The target is the protein with UniProt accession Q56419. Its binding site combines loops rich in histidine and arginine with a neighboring, largely hydrophobic helical surface.

Target sequence: MEGRTLEEVQEEVFKRHGVLVPKKELEDLAKALEEAGLLLTEKVEARLKEEEEKLKRERPMRLAGLSYPEGEREARAFLEAFRASYPGEGEEARVLLMPHLEPSRVPEVYGAALAALEKTPPPERIYLVGVAHRPLKEKAAALPVPFQTPFGPALPDLPALQALDALLPFELFNTPLAFREEHSLELPLFFLKGRFPEARVLPLLVARRSPELGEALKVVLRDFPGLLVLAVDLSHVGPRFGDTPLTRTLAEEARRRDLGFLERLAEGEPEAALAFLGANPTRIDGVEVVASLLPLLRERKGKVLAHRLDLEAPTLSAVGAGTLVL

The starting design is an 85-residue, three-helix minibinder: SPELLELLKELIEYLKEAIREAKDALERGDPERLRDALEQLERLAEGLFLLSLLAKGDPEALKKLAEEIERLKEEIERLKEELEK

Here is the predicted structure of the unmutated complex.
Amino acid sequence: MEGRTLEEVQEEVFKRHGVLVPKKELEDLAKALEEAGLLLTEKVEARLKEEEEKLKRERPMRLAGLSYPEGEREARAFLEAFRASYPGEGEEARVLLMPHLEPSRVPEVYGAALAALEKTPPPERIYLVGVAHRPLKEKAAALPVPFQTPFGPALPDLPALQALDALLPFELFNTPLAFREEHSLELPLFFLKGRFPEARVLPLLVARRSPELGEALKVVLRDFPGLLVLAVDLSHVGPRFGDTPLTRTLAEEARRRDLGFLERLAEGEPEAALAFLGANPTRIDGVEVVASLLPLLRERKGKVLAHRLDLEAPTLSAVGAGTLVL
Amino acid sequence: SPELLELLKELIEYLKEAIREAKDALERGDPERLRDALEQLERLAEGLFLLSLLAKGDPEALKKLAEEIERLKEEIERLKEELEK
């Protein structure tokens, strides 16, 4: 017999309160999870260990042939096409906010990021801060391994990552498996590595607001200068995200909210940007990243280069994406 | 898969109800049995954490589940700390 089951725990807690939950339903759920190899068993633990060992060496491409081309020549042409979709000029970035939404859905927003990179001196390293879509053991995490791209491996900046880890009150290298499927790093990295093939990378994920991360990064950036990239999406509205179906009015409100947020960031006022969202909060990917990185965003003035609220007609939903230079 | 996401959602809802009942029990006091129950809920929440790392599906749905799992783990930790007072 396995260790204590969901049913045993439920029975203990609910017996104290006189609440009875059908045992059969819980057994059906636990059995279905175990049969799928997803419940914590020796088989699941062995699979987790196997995948984790692979990630200790490198992070392979997951989206090649799906979101961007696998071959280097085709990947170059892809970058050029995206740059061409944004007719404007960029500006030099010390901080770049760019999306992680599927590139084909917001081509001019990624094109604006490329335009900014054209004006940006090649950095020695890139601090790439994405949004964790899987749970992390801590508020933030890093994975200190090469990330594969069609342009070759993006090598980790190990000294900078180690310095960052030393300043945090938690272990930075805490959840390797959360990086396995994480598109919020992979999609922006494709564009960054294509433009800056020599730059090393600090691949970082934020799950929850971590003021400690922002303070530590401010220190690390003094000794290890580089480009800071916030790889975040903006408003998430509609039934796909648990909201009512998107209307023209709601879309316009989401667009104004995104732009108001970005414009306050561009004025060097990240606390005001967060407060602007506060009276009727809605789901924005970037909130936890911005809230973590306040010391790096204060008093940095810049410009919003692009924004799109990308409509998902089949789901009556939308996702906002923007490009901001500071 | 859609079936996995629905199963995880149902189990998360069960965990929420069990945590709520543990919170009420803390106010009425049987600290030894409540301590054992909270430890088992913590193990279940950790199992869900690990299973979500292997799951495939819509990244936005998975992120929502991740946020709920993290919130539930924090609530269990708060209840354990409160029990030790």
């Amino acid at each position: 017999m396995e260790g204590r089951t969901l049913e045993e725990v439920q029975e203990e807690v609910f017996k104290r309160h006189g609440v009875l939950v059908p045992k059969k339903e819980l057994e059906d759920l636990a059995k279905a999870l175990e049969e799928a190899g997803l419940l914590l068993t020796e088989k699941v633990e062995a699979r987790l260990k196997e995948e984790e060992e692979k990630l200790k060496r490198e992070r392979p491409m997951r989206l090649a042939g799906l979101s961007y081309p696998e071959g280097e020549r085709e990947a170059r042409a892809f970058l050029e096409a995206f740059r061409a979709s944004y007719p404007g000029e960029g500006e030099e970035a010390r901080v770049l906010l760019m999306p992680h939404l599927e590139p084909s859905r917001v081509p001019e927003v990624y094109g604006a990021a490329l335009a900014a990179l054209e004006k940006t001196p090649p950095p020695e390293r890139i601090y790439l801060v994405g949004v964790a879509h899987r749970p992390l053991k801590e508020k933030a995490a890093a994975l200190p391994v090469p990330f594969q791209t069609p342009f070759g491996p993006a090598l980790p900046d190990l000294p900078a990552l180690q310095a960052l880890d030393a300043l945090l009150p938690f272990e930075l290298f805490n959840t390797p498996l959360a990086f396995r499927e994480e598109h919020s790093l992979e999609l922006p990295l494709f564009f960054l590595k294509g433009r800056f093939p020599e730059a090393r990378v600090l691949p970082l994920l934020v799950a929850r607001r971590s003021p400690e991360l922002g303070e530590a990064l401010k220190v690390v950036l003094r000794d290890f200068p580089g480009l800071l990239v916030l790889a975040v999406d903006l408003s998430h509205v509609g039934p796909r995200f648990g909201d009512t179906p998107l209307t023209r009015t709601l879309a316009e409100e989401a667009r104004r909210r995104d732009l108001g947020f970005l414009e306050r960031l561009a004025e060097g006022e990240p606390e005001a940007a967060l407060a602007f969202l506060g009276a009727n909060p809605t789901r924005i990917d970037g909130v936890e990243v911005v809230a973590s990185l306040l010391p790096l965003l204060r008093e940095r003035k810049g410009k919003v280069l692009a924004h799109r609220l990308d409509l998902e007609a089949p789901t009556l939903s939308a996702v906002g994406a923007g490009t901001l230079v500071l | 898969s859609p079936e996995l996401l629905e199963l995880l959602k149902e189990l998360i809802e069960y965990l929420k109800e069990a945590i709520r009942e543990a919170k009420d029990a803390l106010e009425r006091g049987d600290p030894e049995r409540l301590r054992d129950a909270l430890e088992q809920l913590e193990r279940l929440a950790e199992g869900l954490f690990l299973l979500s790392l292997l799951a495939k599906g819509d990244p936005e749905a998975l992120k929502k589940l991740a946020e709920e799992i993290e919130r539930l783990k924090e609530e269990i930790e708060r209840l354990k700390e409160e029990l030790e007072k």

Nothing here is measured in a lab: both the structures and the verdicts are computed predictions. Each round applies swaps to the current lead, the best binder so far.

Q: In round 1, what does G47Y/L50V do?

A: It scores below the starting design. On binder helix 2, Gly47 has no stable partner, while Tyr47 reaches target Arg16. Shortening Leu50 to valine nearly removes its packing against target Leu48, and the binder shifts. Either the added bulk or the lost packing could be responsible, and neither swap is kept.

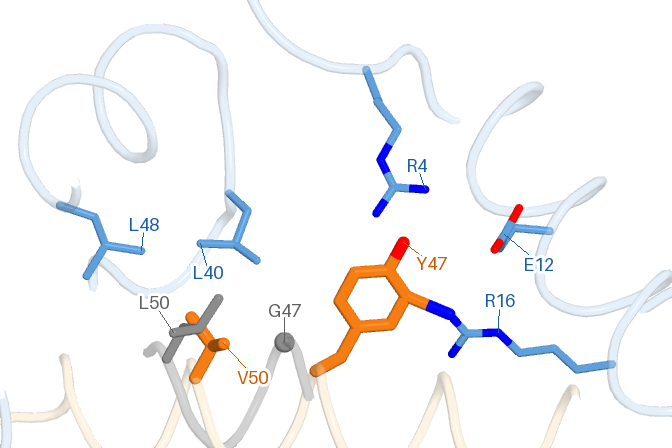
G47Y/L50V near target Arg16 and Leu48, with old side chains in gray, new ones in orange and target residues in blue. The close-ups each come from a single predicted structure, whose polar contacts are dashed; the text follows the consensus of the predictions, so the two can differ.

Q: How does K64E/E67R, on helix 3, fare?

A: The pair is predicted to be beneficial and becomes the current lead. Binder Glu67 forms a salt bridge with target Arg283; Arg67 instead hydrogen-bonds to the backbone of target Ala132 and Arg134 and rests against Ala207. Arginine's reach and hydrogen-bond donors suit exposed loop carbonyls, a plausible source of the gain. Binder position 64 only grazes the target before and after, though its contribution cannot be separated.

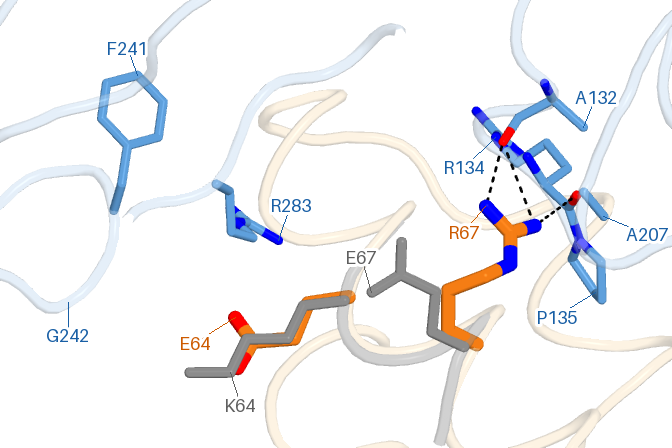
K64E/E67R with target Ala132, Arg134, Ala207 and Arg283.

Q: What about L7F/L50K/L51A?

A: This set is predicted to be neutral, so the lead stands. Binder position 7 moves from target Ala32 and Leu33 to Gln10 and Leu39. Lys50 preserves packing against target Leu48 and adds a salt bridge to Glu45, while binder position 51 remains marginal. Binder Leu11 loses target Leu33, so gains and losses may cancel.

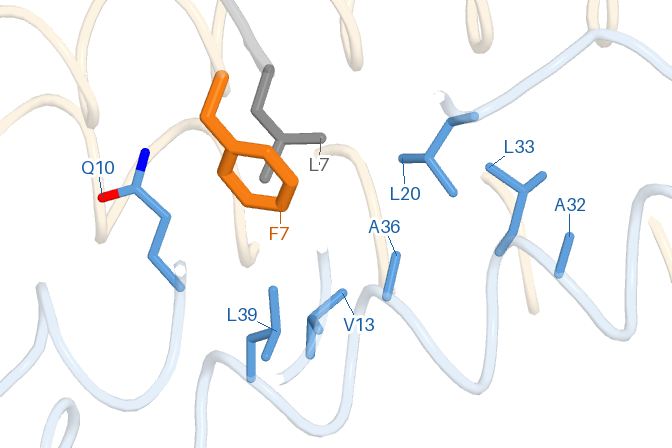
L7F with target Gln10, Ala32, Leu33 and Leu39.

Q: What comes of S52V/R71K?

A: It scores level with the current lead and is set aside. Like serine, binder Val52 lies against target Pro135, although its backbone hydrogen bond to target Arg134 disappears in the shifted pose. Binder position 71 has no lasting contact with either side chain.

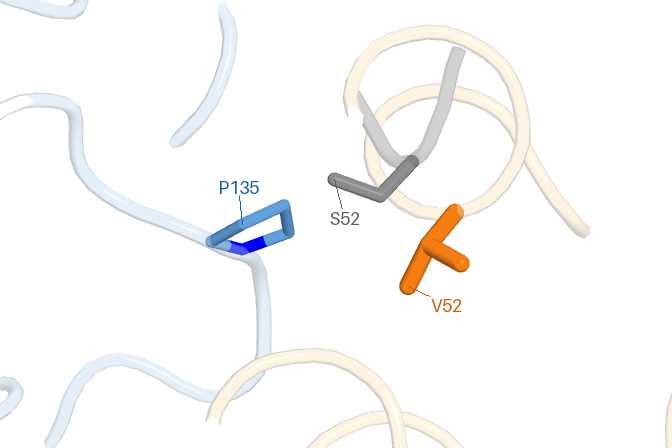
S52V beside target Pro135.

Q: How does the design respond to E10L/A45V?

A: The swaps are computed to be strongly unfavorable and are dropped. In the current lead, Glu10 only brushes target Leu29, and binder Ala45 has no stable target partner. The variant cannot be placed reliably on the target, so contacts do not explain the drop.

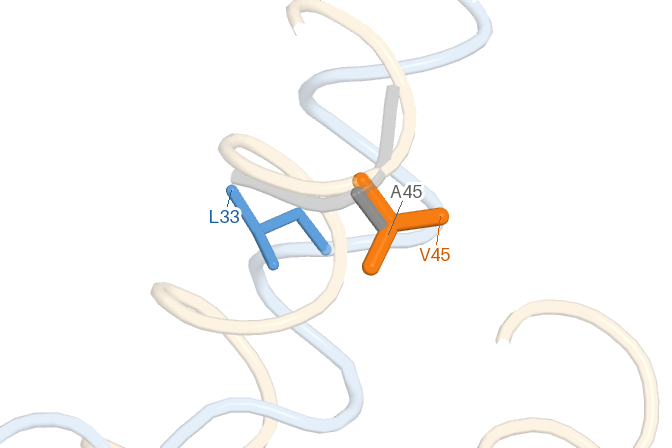
A45V near target Leu33, with the old binder overlaid on the new pose.

Q: What is the effect of L41S/L54Y/D58R in round 6?

A: It is predicted to be deleterious, and the lead is unchanged. Asp58, in a binder loop, forms a salt bridge with target Arg240; Arg58 puts two positive charges together instead. Binder Tyr54 retains leucine's contacts with target Arg47 and Leu48 and adds Val44. Repulsion is a likely cost, but serine at binder position 41, off the interface, might also weaken the helical bundle.

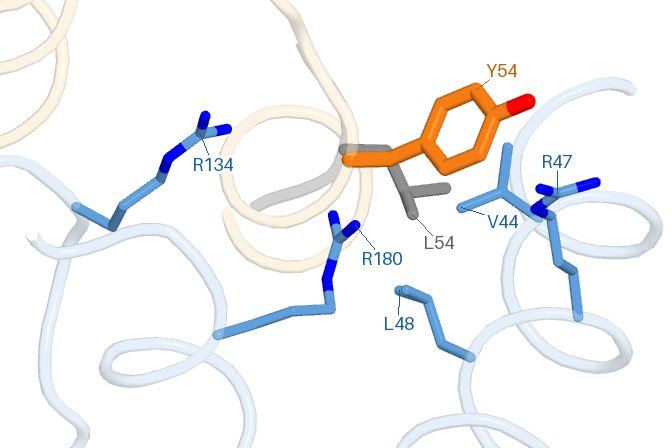
L54Y with target Val44, Arg47 and Leu48.

Q: Where does L4A/L50K/E81K land?

A: It scores about the same as the current lead and is not kept. Binder Lys50 again pairs with target Glu45 while staying against Leu48, consistent with its long carbon chain standing in for leucine. Ala4 gains contact with target Leu38, binder Leu11 loses target Leu33, and binder position 81 stays uninvolved.

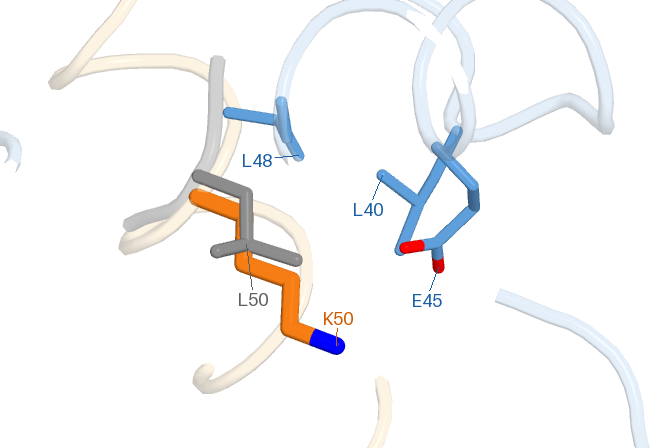
L50K with target Leu40, Glu45 and Leu48.

Q: What happens with the pairing L7F/S52V?

A: It scores slightly above the current lead and replaces it. Binder position 7 leaves target Ala32 and Leu33 for Gln10, Val13 and Phe14, a reasonable setting for an aromatic ring. Val52 stays on target Pro135 but loses the backbone bond to Arg134. Both swaps appeared in neutral rounds, so the small gain may depend on their combination or the shifted pose.

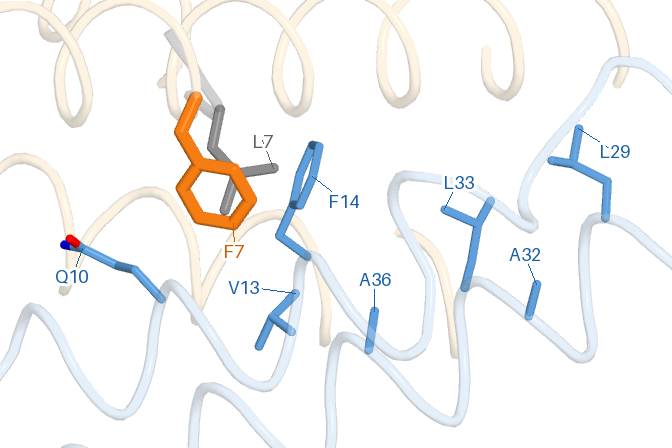
L7F with target Gln10, Val13, Phe14 and Leu33.

Q: How does D36E/A37K, on helix 2, compare?

A: The prediction is neutral, and the lead stays. Binder position 36 has no stable target contact either way, and Lys37 loses alanine's faint touch on target Ala30. Both sit outside the interface in this pose, which may be why little changes.

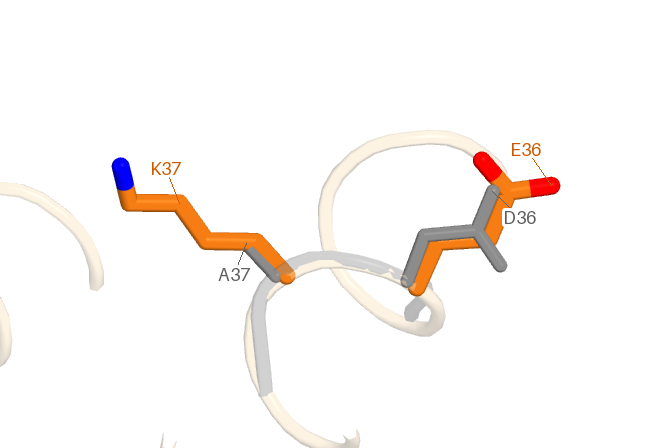
D36E/A37K, with the old binder overlaid on the new pose and no target residue near enough to draw.

Q: What does D58W do on its own?

A: It scores far below the current lead and is discarded. The binder's salt bridge to target Arg240 vanishes, and tryptophan finds no lasting partner. As the pose shifts, binder Leu53 also loses its backbone bond to target Arg134 and its packing against Thr175. Together with round 6, this suggests that a small, negatively charged side chain matters here.

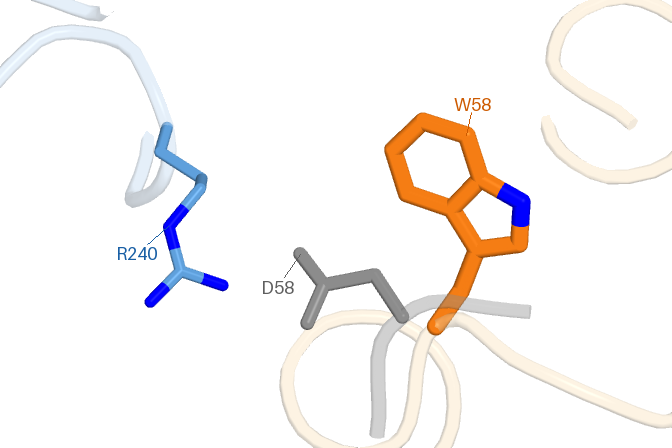
D58W with target Arg240.

Q: And E10L/D24K/E81K?

A: These swaps are predicted to be neutral and are left behind. Binder Glu10 skims target Phe14, whereas none of the new side chains engages the target. Since Leu10 is tolerated here, the drop in round 5 more likely reflects A45V or that particular pairing, although the lead has changed in between.

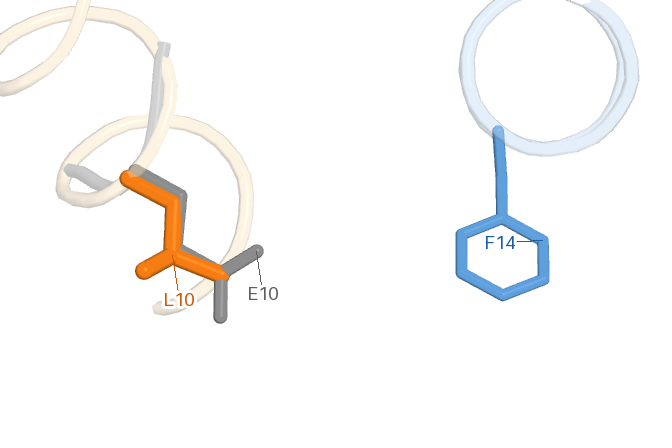
E10L with target Phe14.

Q: What does round 12 show for L11F/D36E/E64K?

A: It scores on a par with the current lead, which remains. Where binder Leu11 grazes target Val13, Phe11 settles against target Leu29 and Leu33. Binder Glu36 gains a salt bridge to target Arg4, but Lys64 gives up the one that Glu64 makes with target Arg283 in this lead. The exchanges may offset each other.

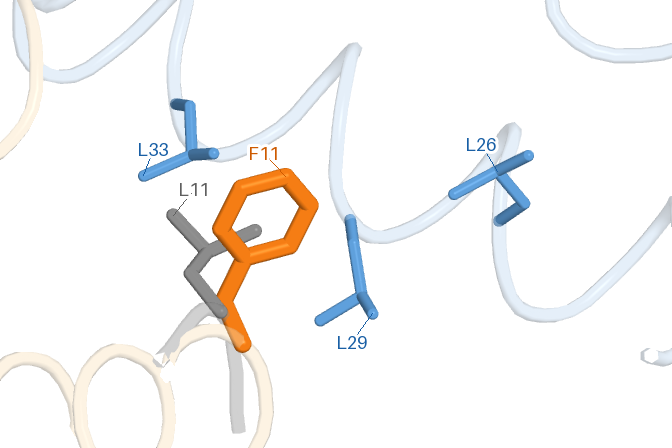
L11F with target Leu26, Leu29 and Leu33, the old binder overlaid on the new pose.

Q: How does L4A/L11F/A18E/E39K turn out?

A: The computed effect is neutral, so nothing carries forward. Binder Phe11 again finds target Leu29 and Leu33, and position 18 trades packing against target Leu29 for a hydrogen bond to His17. Ala4 loses leucine's contact with target Gln10, while binder position 39 stays clear. Helix 1 seems to have several comparable ways to sit.

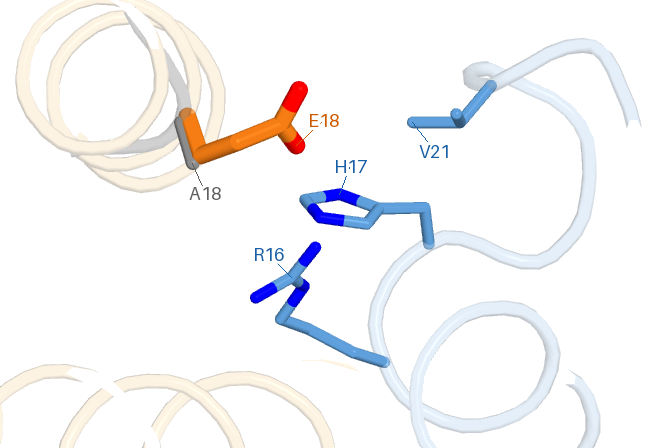
A18E with target Arg16, His17 and Val21, the old binder overlaid on the new pose.

Q: What follows from A37K/Q40E/L51A?

A: The set is computed to be slightly favorable and becomes the current lead. Binder Leu51 contacts target Leu6, Gln10 and Leu40; the smaller Ala51 sits against target Ala36 and Leu38. Lys37 and Glu40 lose their predecessors' contacts with target Ala30 and Glu34, and binder Phe7 moves onto target Leu29 and Leu33. A closer hydrophobic fit may help, but no swap is isolated, and L51A and A37K each appeared in neutral rounds.

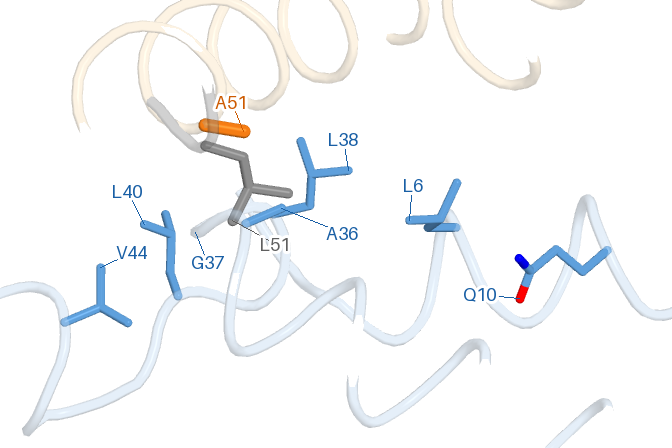
L51A with target Leu6, Gln10, Ala36, Leu38 and Leu40.

That design is the best overall. It carries L7F/A37K/Q40E/L51A/S52V/K64E/E67R and scores far above the start, with a confidently predicted interface.

Final sequence: SPELLEFLKELIEYLKEAIREAKDALERGDPERLRDKLEELERLAEGLFLAVLLAKGDPEALKELAREIERLKEEIERLKEELEK

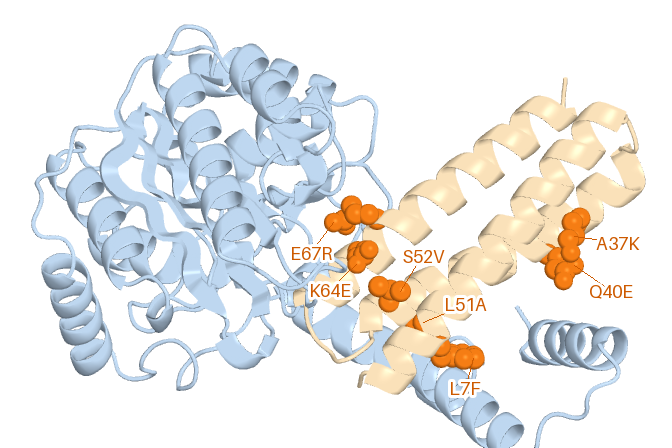
The final complex, with the target in pale blue, the binder in pale orange and side chains that differ from the start as orange spheres.

So what does this target want? The predictions favor polar partners for its loops. The clearest case is binder Asp58 opposite target Arg240. Binder Arg67, which ends up hydrogen-bonding to the backbone of target Ala132, Arg134 and Ala207, is favored as part of a pair with Glu64. Other contacts are present in both the starting and final models but are never tested by a swap: binder Glu60 with target His133 and His236, Lys63 with target Asp285, and Glu70 and Glu74 with target Arg208.

Beside that network, the models favor hydrophobic side chains: binder Phe49, Val52 and Leu53 around target Pro135, Leu54 against target Leu48, and Phe7 and a small Ala51 on the target surface from Leu29 to Leu38. Helix 1 changes partners readily, and extra contacts there often bring no predicted gain. The predictions argue against a bulky or positive residue at binder position 58 and, with less certainty about which swap is responsible, against G47Y/L50V and E10L/A45V.